# A minibinder interface on a Ktedonobacter acetyltransferase

A lone tryptophan, set on a strand, stands out among the aromatic and charged residues of the site examined here. The target was a GCN5-related N-acetyltransferase from Ktedonobacter, and its partner was a 71-residue minibinder. All structures and outcomes were computed, and none was measured experimentally.

Target sequence: MSQRLKRWMMRLALTEQQEASTWNARPISQHDVPLLGELLYEAYRNTIDDEGETSDEALKEMEGTFAGKYGLVLTTCSFLIEEKERILAASVLTDWTNDQTGKKQPLLSFLMTHSDAKGKGIATFLLKKSINALLAQGEKELVLFVTVGNDAAQHIYQKLGFQIEEEFETDRIKLV

Starting binder: MEQIVNMRVKLNGRSYDVPALVYQEGDRVRIIAMALSEEDLATLSEEEREEIYEEAVRTFLRALIFSSRRQ

Computed backbone of the complex, before any changes:
Amino acid sequence: MSQRLKRWMMRLALTEQQEASTWNARPISQHDVPLLGELLYEAYRNTIDDEGETSDEALKEMEGTFAGKYGLVLTTCSFLIEEKERILAASVLTDWTNDQTGKKQPLLSFLMTHSDAKGKGIATFLLKKSINALLAQGEKELVLFVTVGNDAAQHIYQKLGFQIEEEFETDRIKLV
Amino acid sequence: MEQIVNMRVKLNGRSYDVPALVYQEGDRVRIIAMALSEEDLATLSEEEREEIYEEAVRTFLRALIFSSRRQ
């Protein structure tokens, strides 16, 4: 079933963030791909973005991401929180080449929170940590894409000062 | 795998539906064909059609990025 969705590309001019000390986050690495794939599968279940992806399809998406599908993964600016041999939340940033300008810029490719941990500010914490890491690397901007109607994500991004740069509308594209 | 993906494209303040036949083979994803309705074809110049198709390709590329990243 094809469903047409409206989406925003949003952009943030980076400023230093005050980081909470509530969670222990560490940088991601390529060795985390299996557990990041599991998190990707879990994070979108029962959400507006749930397309019925299998766990194997989610793993393949994360493998593709780390292989450079969306640009180089910025491991020094991407973080995860572990709990009991699983990843509870993660921010995955890539050095994306903007298809309209040809310029490389950081993209928040994933901001994922396990359903058990939603509503606790963990996504905001990880995003702020990634913003500060980008600033330390000399980056000035961060870009993301979000589905219009994803109220929780939109709330986070708008509070942090992300501004809508572009709106577009397509059917959902399913990739295998 | 083949699928039909509609892109909604704006040109000069008007919106157009541009359904596209999209094919995935491994890691490669391509638009095989794009269409405009007979009504749209009757009202658009050749130059406007080309601009709409170009914008549809750009919209498709943005949607590929999004289809893999959600929060």
């Amino acid at each position: 079933m094809s469903q047409r969705l409206k989406r925003w590309m949003m952009r943030l001019a980076l400023t230093e963030q005050q980081e909470a000390s509530t969670w222990n986050a560490r940088p991601i690495s390529q060795h985390d791909v299996p557990l990041l794939g599991e998190l990707l599968y879990e994070a979108y279940r029962n959400t507006i973005d749930d397309e019925g992806e299998t766990s194997d399809e989610a793993l393949k998406e994360m493998e593709g991401t780390f292989a450079g599908k969306y640009g180089l993964v910025l491991t020094t600016c991407s973080f995860l929180i572990e709990e009991k041999e699983r990843i509870l939340a993660a921010s995955v940033l890539t050095d994306w080449t903007n298809d309209q300008t040809g310029k490389k810029q950081p993209l928040l490719s994933f901001l994922m929170t396990h359903s058990d941990a939603k509503g606790k500010g963990i996504a905001t914490f990880l995003l702020k940590k990634s913003i500060n890491a980008l600033l330390a690397q000399g980056e000035k901007e961060l870009v993301l894409f979000v589905t219009v109607g994803n109220d929780a994500a939109q709330h986070i991004y708008q509070k942090l000062g992300f501004q809508i740069e572009e709106e577009f509308e397509t059917d959902r594209i399913k990739l295998v | 795998m083949e699928q039909i993906v509609n892109m909604r494209v704006k040109l000069n303040g008007r919106s157009y539906d541009v359904p596209a036949l999209v094919y995935q083979e491994g890691d490669r994803v391509r638009i095989i064909a794009m269409a405009l309705s007979e009504e749209d074809l009757a009202t658009l110049s050749e130059e406007e059609r080309e601009e709409i198709y170009e914008e549809a390709v750009r919209t498709f590329l943005r949607a590929l990025i999004f289809s893999s990243r959600r929060q």

Each mutant was built from and compared with the working design, the best binder found up to that point. Edited residues always belong to the binder.

## The second helix and C-terminal tail

In our computational screen, lysine in place of Arg58, leucine in place of Phe66 and isoleucine in place of Arg70 were together predicted to leave binding about unchanged. Neither binder could be placed reliably on the target, so contacts offered no explanation. The starting design was kept.

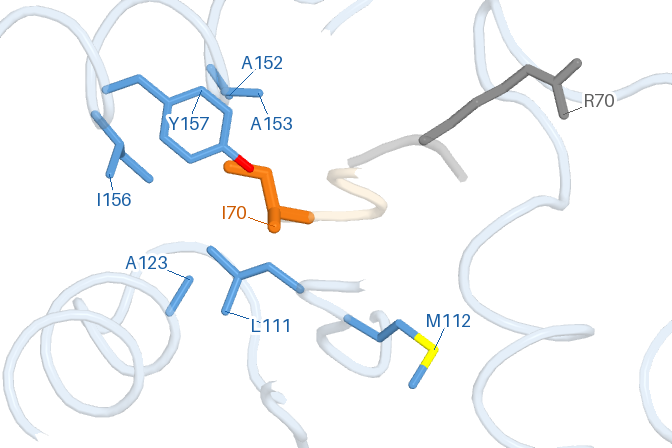
Isoleucine (orange) in place of Arg70 (gray), with the old binder laid onto the new pose near target Leu111, Ile156 and Tyr157 (blue). Here and below, any dashes link polar atoms that lie close in one sampled model; a bond that most other predictions lack is treated as absent in the text.

With histidine in place of Phe60, glutamate in place of Arg62 and lysine in place of Phe66, the modelled complex appeared less stable than the working design's. The binder's position again remained uncertain, leaving the loss unexplained, and the edits were dropped.

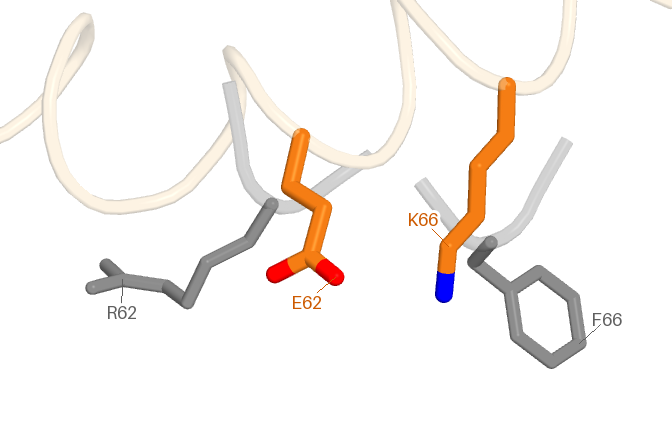
Glutamate in place of Arg62 and lysine in place of Phe66, with the old binder laid onto the new pose.

Predicted binding strength rose with glutamine in place of Ile65, alanine in place of Arg69 and lysine in place of Arg70. A defined complex emerged, in which binder Lys70 lay against target Tyr44 and Asp49, hydrogen-bonded to both, and formed a salt bridge with target Glu53. Binder Gln65 and Ala69 only grazed the surface. Lysine plausibly suited this acidic patch, though no edit could be credited alone. All three were carried forward.

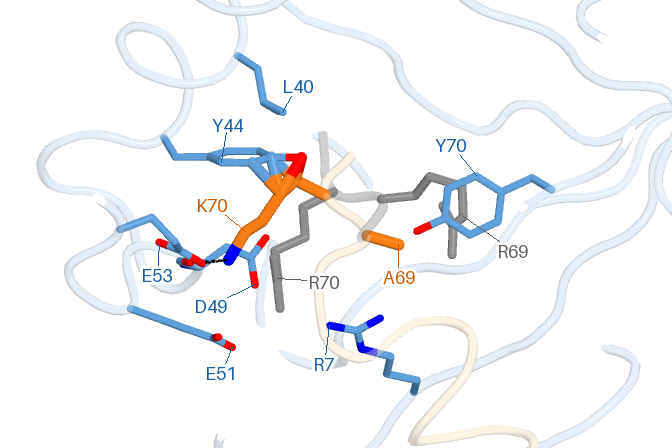
Lysine in place of Arg70 and alanine in place of Arg69, near target Tyr44, Asp49, Glu53 and Tyr70.

## The strands and the helical face

Valine in place of Gln24 and phenylalanine in place of Thr59 were predicted to weaken binding greatly, and were discarded. Binder Gln24 had rested on target Leu175 and Val176 and hydrogen-bonded to the latter's backbone, whereas Thr59 had made little contact. The mutant had no dependable placement. A valine side chain cannot supply that bond, which may have contributed.

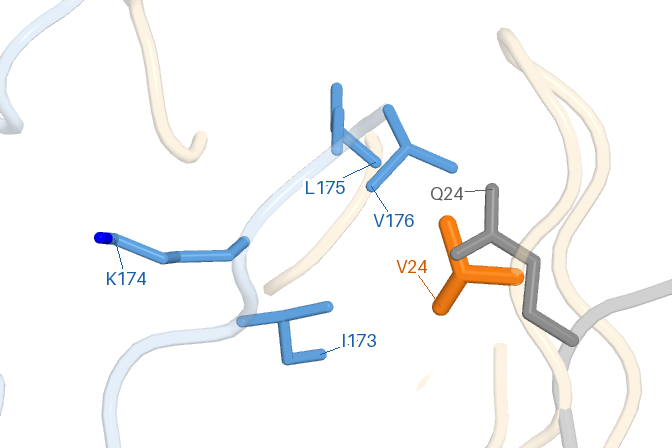
Valine in place of Gln24, near target Leu175 and Val176.

Carrying histidine in place of Arg8, serine in place of Arg62 and phenylalanine in place of Lys70, the modelled complex appeared far less stable. Binder Arg8 had paired backbones with target Glu169, binder Arg62 had formed salt bridges with target Asp99 and Glu166, and binder Lys70 with target Glu53. No defined arrangement survived, perhaps because so much positive charge was withdrawn from an acidic surface. The working design stood.

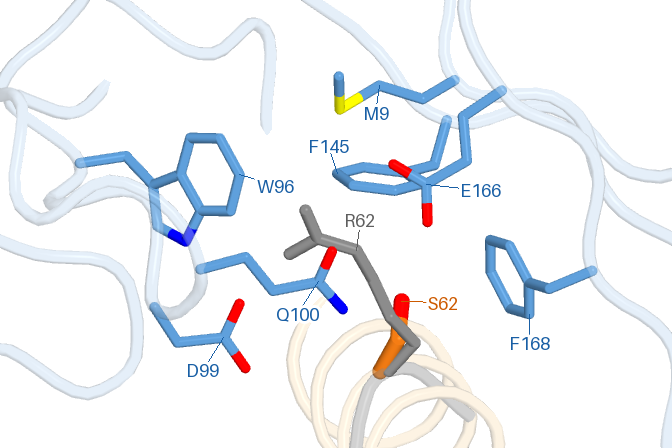
Serine in place of Arg62, laid onto the earlier pose near target Asp99, Phe145 and Glu166.

Computed binding seemed stronger for the mutant with valine in place of Met7, glutamate in place of Asp17 and glutamate in place of Asp27. Val7 preserved the methionine's contact with target Thr170, and position 27 still made no lasting contact. Glu17 formed a new salt bridge with target Arg4, possibly through its longer reach, while binder Asn6 gained hydrogen bonds to target Arg4 and Asp171. The edits were adopted together, their separate effects unresolved.

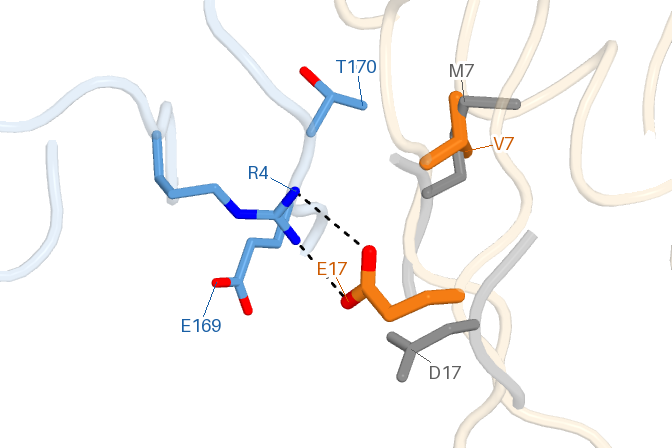
Valine in place of Met7 and glutamate in place of Asp17, near target Arg4 and Thr170.

Lysine in place of Gln3, aspartate in place of Asn6 and arginine in place of Lys70 were predicted to weaken binding sharply. Lys3 kept the hydrogen bond to the backbone of target Lys174, and Arg70 retained and extended the lysine's contacts. Asp6, however, lost the asparagine's side-chain bond to target Asp171 and set a negative charge beside it. Repulsion was a likely but unisolated cause, and none of the edits was kept.

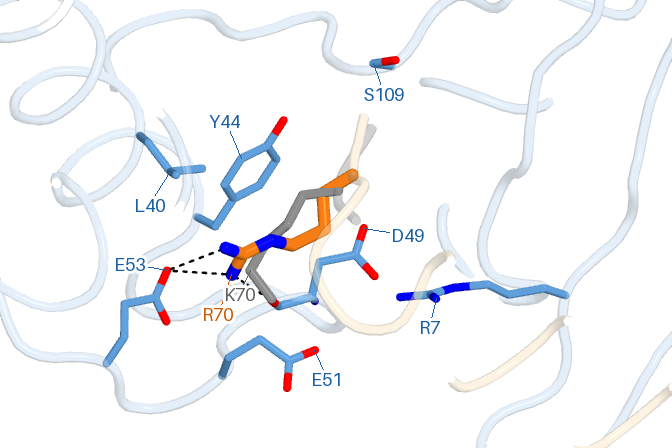
Arginine in place of Lys70, near target Tyr44, Asp49, Glu53 and Ser109.

## The aromatic patch and the binder's termini

With leucine in place of Arg62, the modelled complex appeared less stable. Leucine still touched target Phe145 and Phe168 but gave up the salt bridges to target Asp99 and Glu166. Although binder Arg58 took over the pairing with Glu166, hydrophobic contact alone was apparently insufficient at position 62, and the arginine stayed.

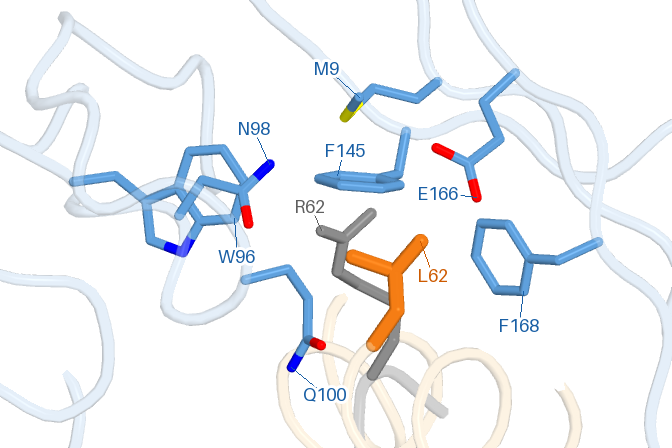
Leucine in place of Arg62, near target Phe145, Glu166 and Phe168.

Predicted binding strength fell with phenylalanine in place of Gln65. The glutamine had come to hydrogen-bond with target Trp96 and the backbone of target Lys69. The new ring settled among target Tyr70, Trp96 and Phe145 without those bonds, and binder Gln71 lost its bonds to target Tyr44 and Tyr157. An amide seemed preferable even in these aromatic surroundings, and Gln65 remained.

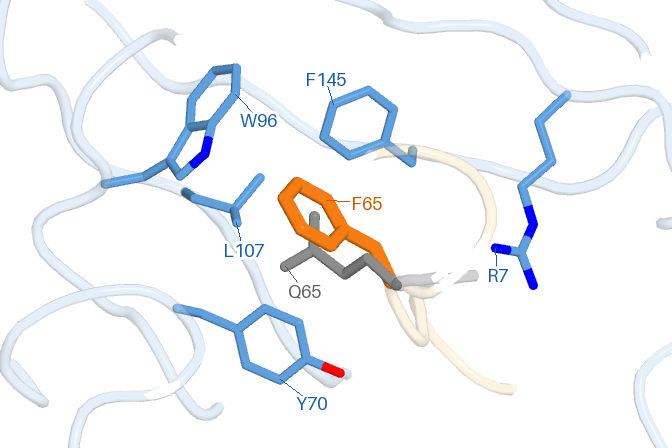
Phenylalanine in place of Gln65, with the old binder laid onto the new pose near target Tyr70, Trp96 and Phe145.

Threonine in place of Met1 was predicted to leave binding essentially unchanged and was not adopted. Methionine had leaned on target Val176, which the shorter threonine scarcely reached, suggesting that this terminal contact mattered little.

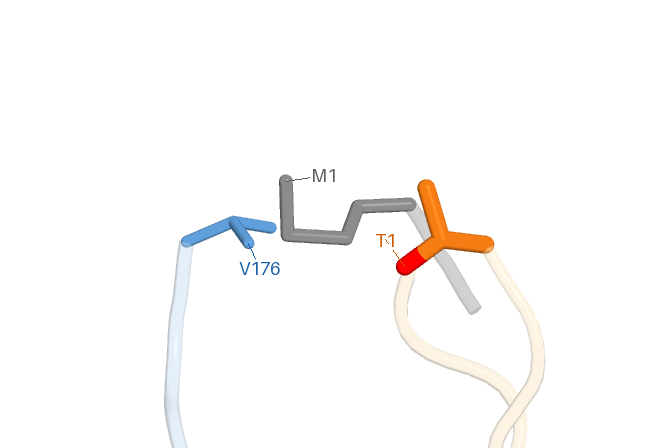
Threonine in place of Met1, beside target Val176.

Carrying lysine in place of Arg62 and aspartate in place of Ser68, the computed complex appeared much less stable. Binder Arg62 had combined salt bridges with aromatic contacts, and binder Ser68 had hydrogen-bonded to target Glu61 and Lys69, but the mutant could not be positioned with confidence. Lysine may have poorly mimicked arginine's flat guanidinium group, or aspartate may have been repelled by target Glu61. Both edits were set aside.

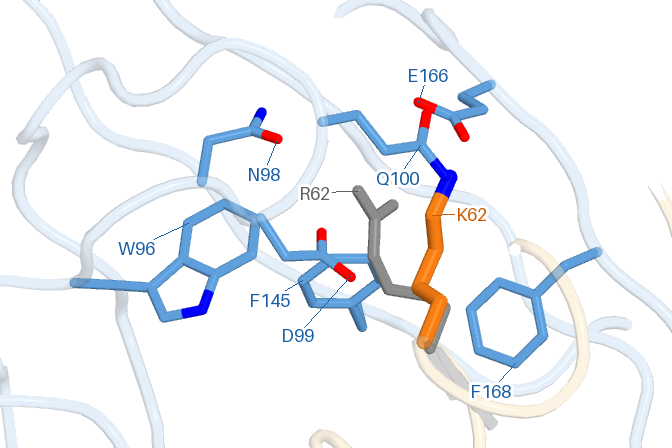
Lysine in place of Arg62, laid onto the earlier pose near target Asp99, Glu166 and Phe168.

## Along the target's C-terminal segment

Modelled binding seemed stronger with arginine in place of Glu55 and glutamine in place of Ser67. Where serine had only brushed the surface, Gln67 fitted against target Leu5, Arg172 and Ile173 and hydrogen-bonded to the Ile173 backbone. Binder Gln3 gained packing against target Lys174, while binder Ser68 lost its bond to target Glu61. Position 55 had no persistent partner before or after, although its charge reversal could have helped at longer range. Both edits joined the working design.

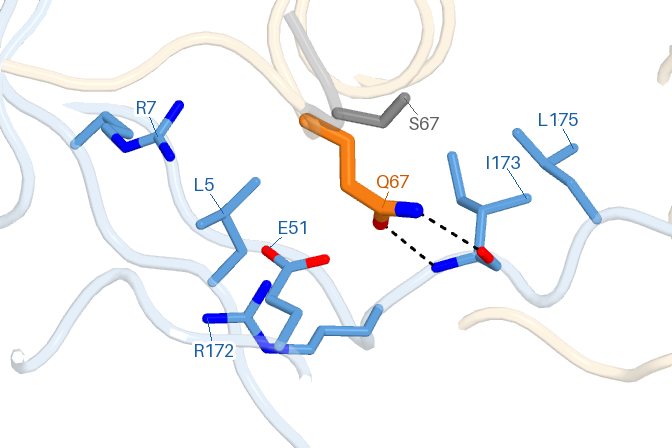
Glutamine in place of Ser67, near target Leu5, Arg172 and Ile173.

Arginine in place of Gln3 and histidine in place of Phe66 were predicted to weaken binding severely and were rejected. Arg3 bonded to the target backbone at Ile173 instead of Lys174, and binder Met1 and Gln24 lost interactions with target Val176. His66 stayed against target Tyr70, Trp96 and Phe145 but lost contact with Leu107. A disturbed strand, a more polar ring in a hydrophobic pocket, or both could have been responsible.

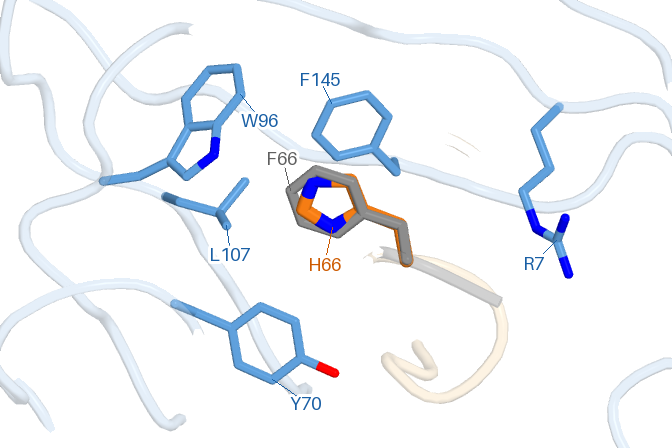
Histidine in place of Phe66, near target Tyr70, Trp96, Leu107 and Phe145.

With phenylalanine in place of Thr59 as the sole edit, the modelled complex appeared more stable, and the edit was retained. The ring lay against target Glu166 and Phe168, apparently filling space that threonine had left open. Binder Arg58 also gained a salt bridge to target Glu166 and contacts with target Asp99 and Gln100. This implicated binder Val24 in the earlier paired loss, although the surrounding sequence had since changed.

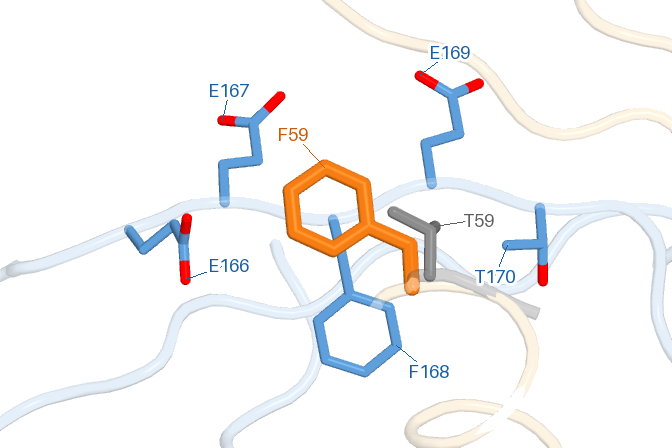
Phenylalanine in place of Thr59, near target Glu166 and Phe168.

Predicted binding strength with tyrosine in place of Phe59 seemed level with that of the working design. Tyrosine kept the same packing and added a hydrogen bond to target Glu166, whose benefit may have been offset by the cost of displacing water. Phenylalanine was kept.

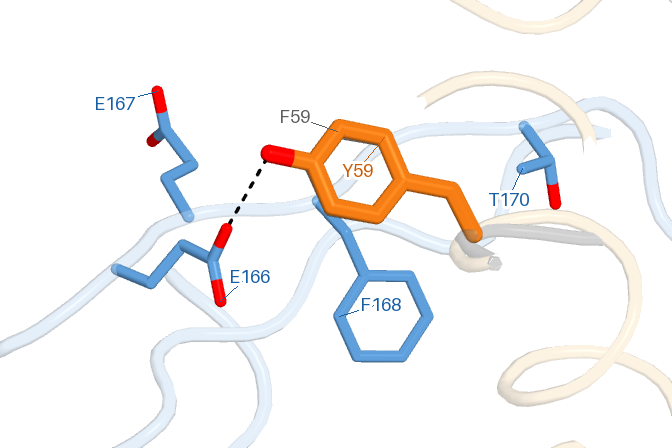
Tyrosine in place of Phe59, near target Glu166 and Phe168.

## The interface as a whole

The best design carried Val7, Glu17, Glu27, Arg55, Phe59, Gln65, Gln67, Ala69 and Lys70. It was predicted to bind far better than the starting binder, through a confidently modelled interface.

Final binder: MEQIVNVRVKLNGRSYEVPALVYQEGERVRIIAMALSEEDLATLSEEEREEIYERAVRFFLRALQFQSAKQ

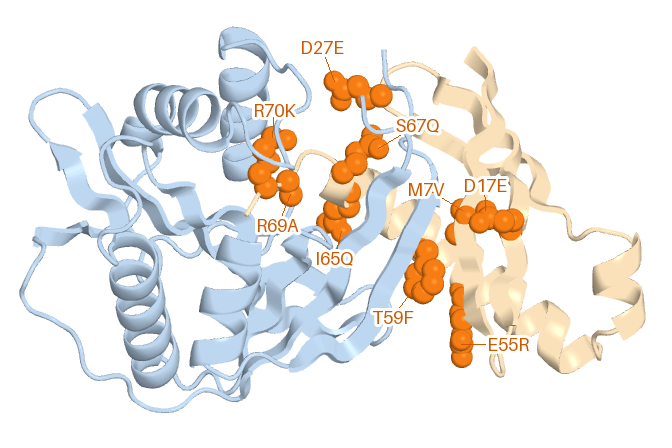
The final complex, with the target pale blue, the binder pale orange and side chains that differ from the start as orange spheres.

The predictions favored a binder whose first strand paired with the target backbone at Glu169 and Asp171, supported by neutral amides at binder positions 3, 6 and 24 and a glutamate at 17 facing target Arg4. On the second helix, they favored an aromatic ring at 59 against target Phe168, arginine at 62 bridging target Asp99 and Glu166, hydrogen-bonding glutamines at 65 and 67, and phenylalanine at 66 beside target Trp96. In the tail, they favored serine at 68 and lysine at 70, the latter paired with target Glu53.

Single edits supported the preferences at binder positions 59, 62 and 65, whereas the others were inferred from combined edits and contacts. The predictions argued against placing acidic side chains beside target Asp171 or Glu61, removing the charge of binder Arg62, making binder Phe66 more polar, or trading the binder's hydrogen-bonded glutamines for hydrophobic side chains.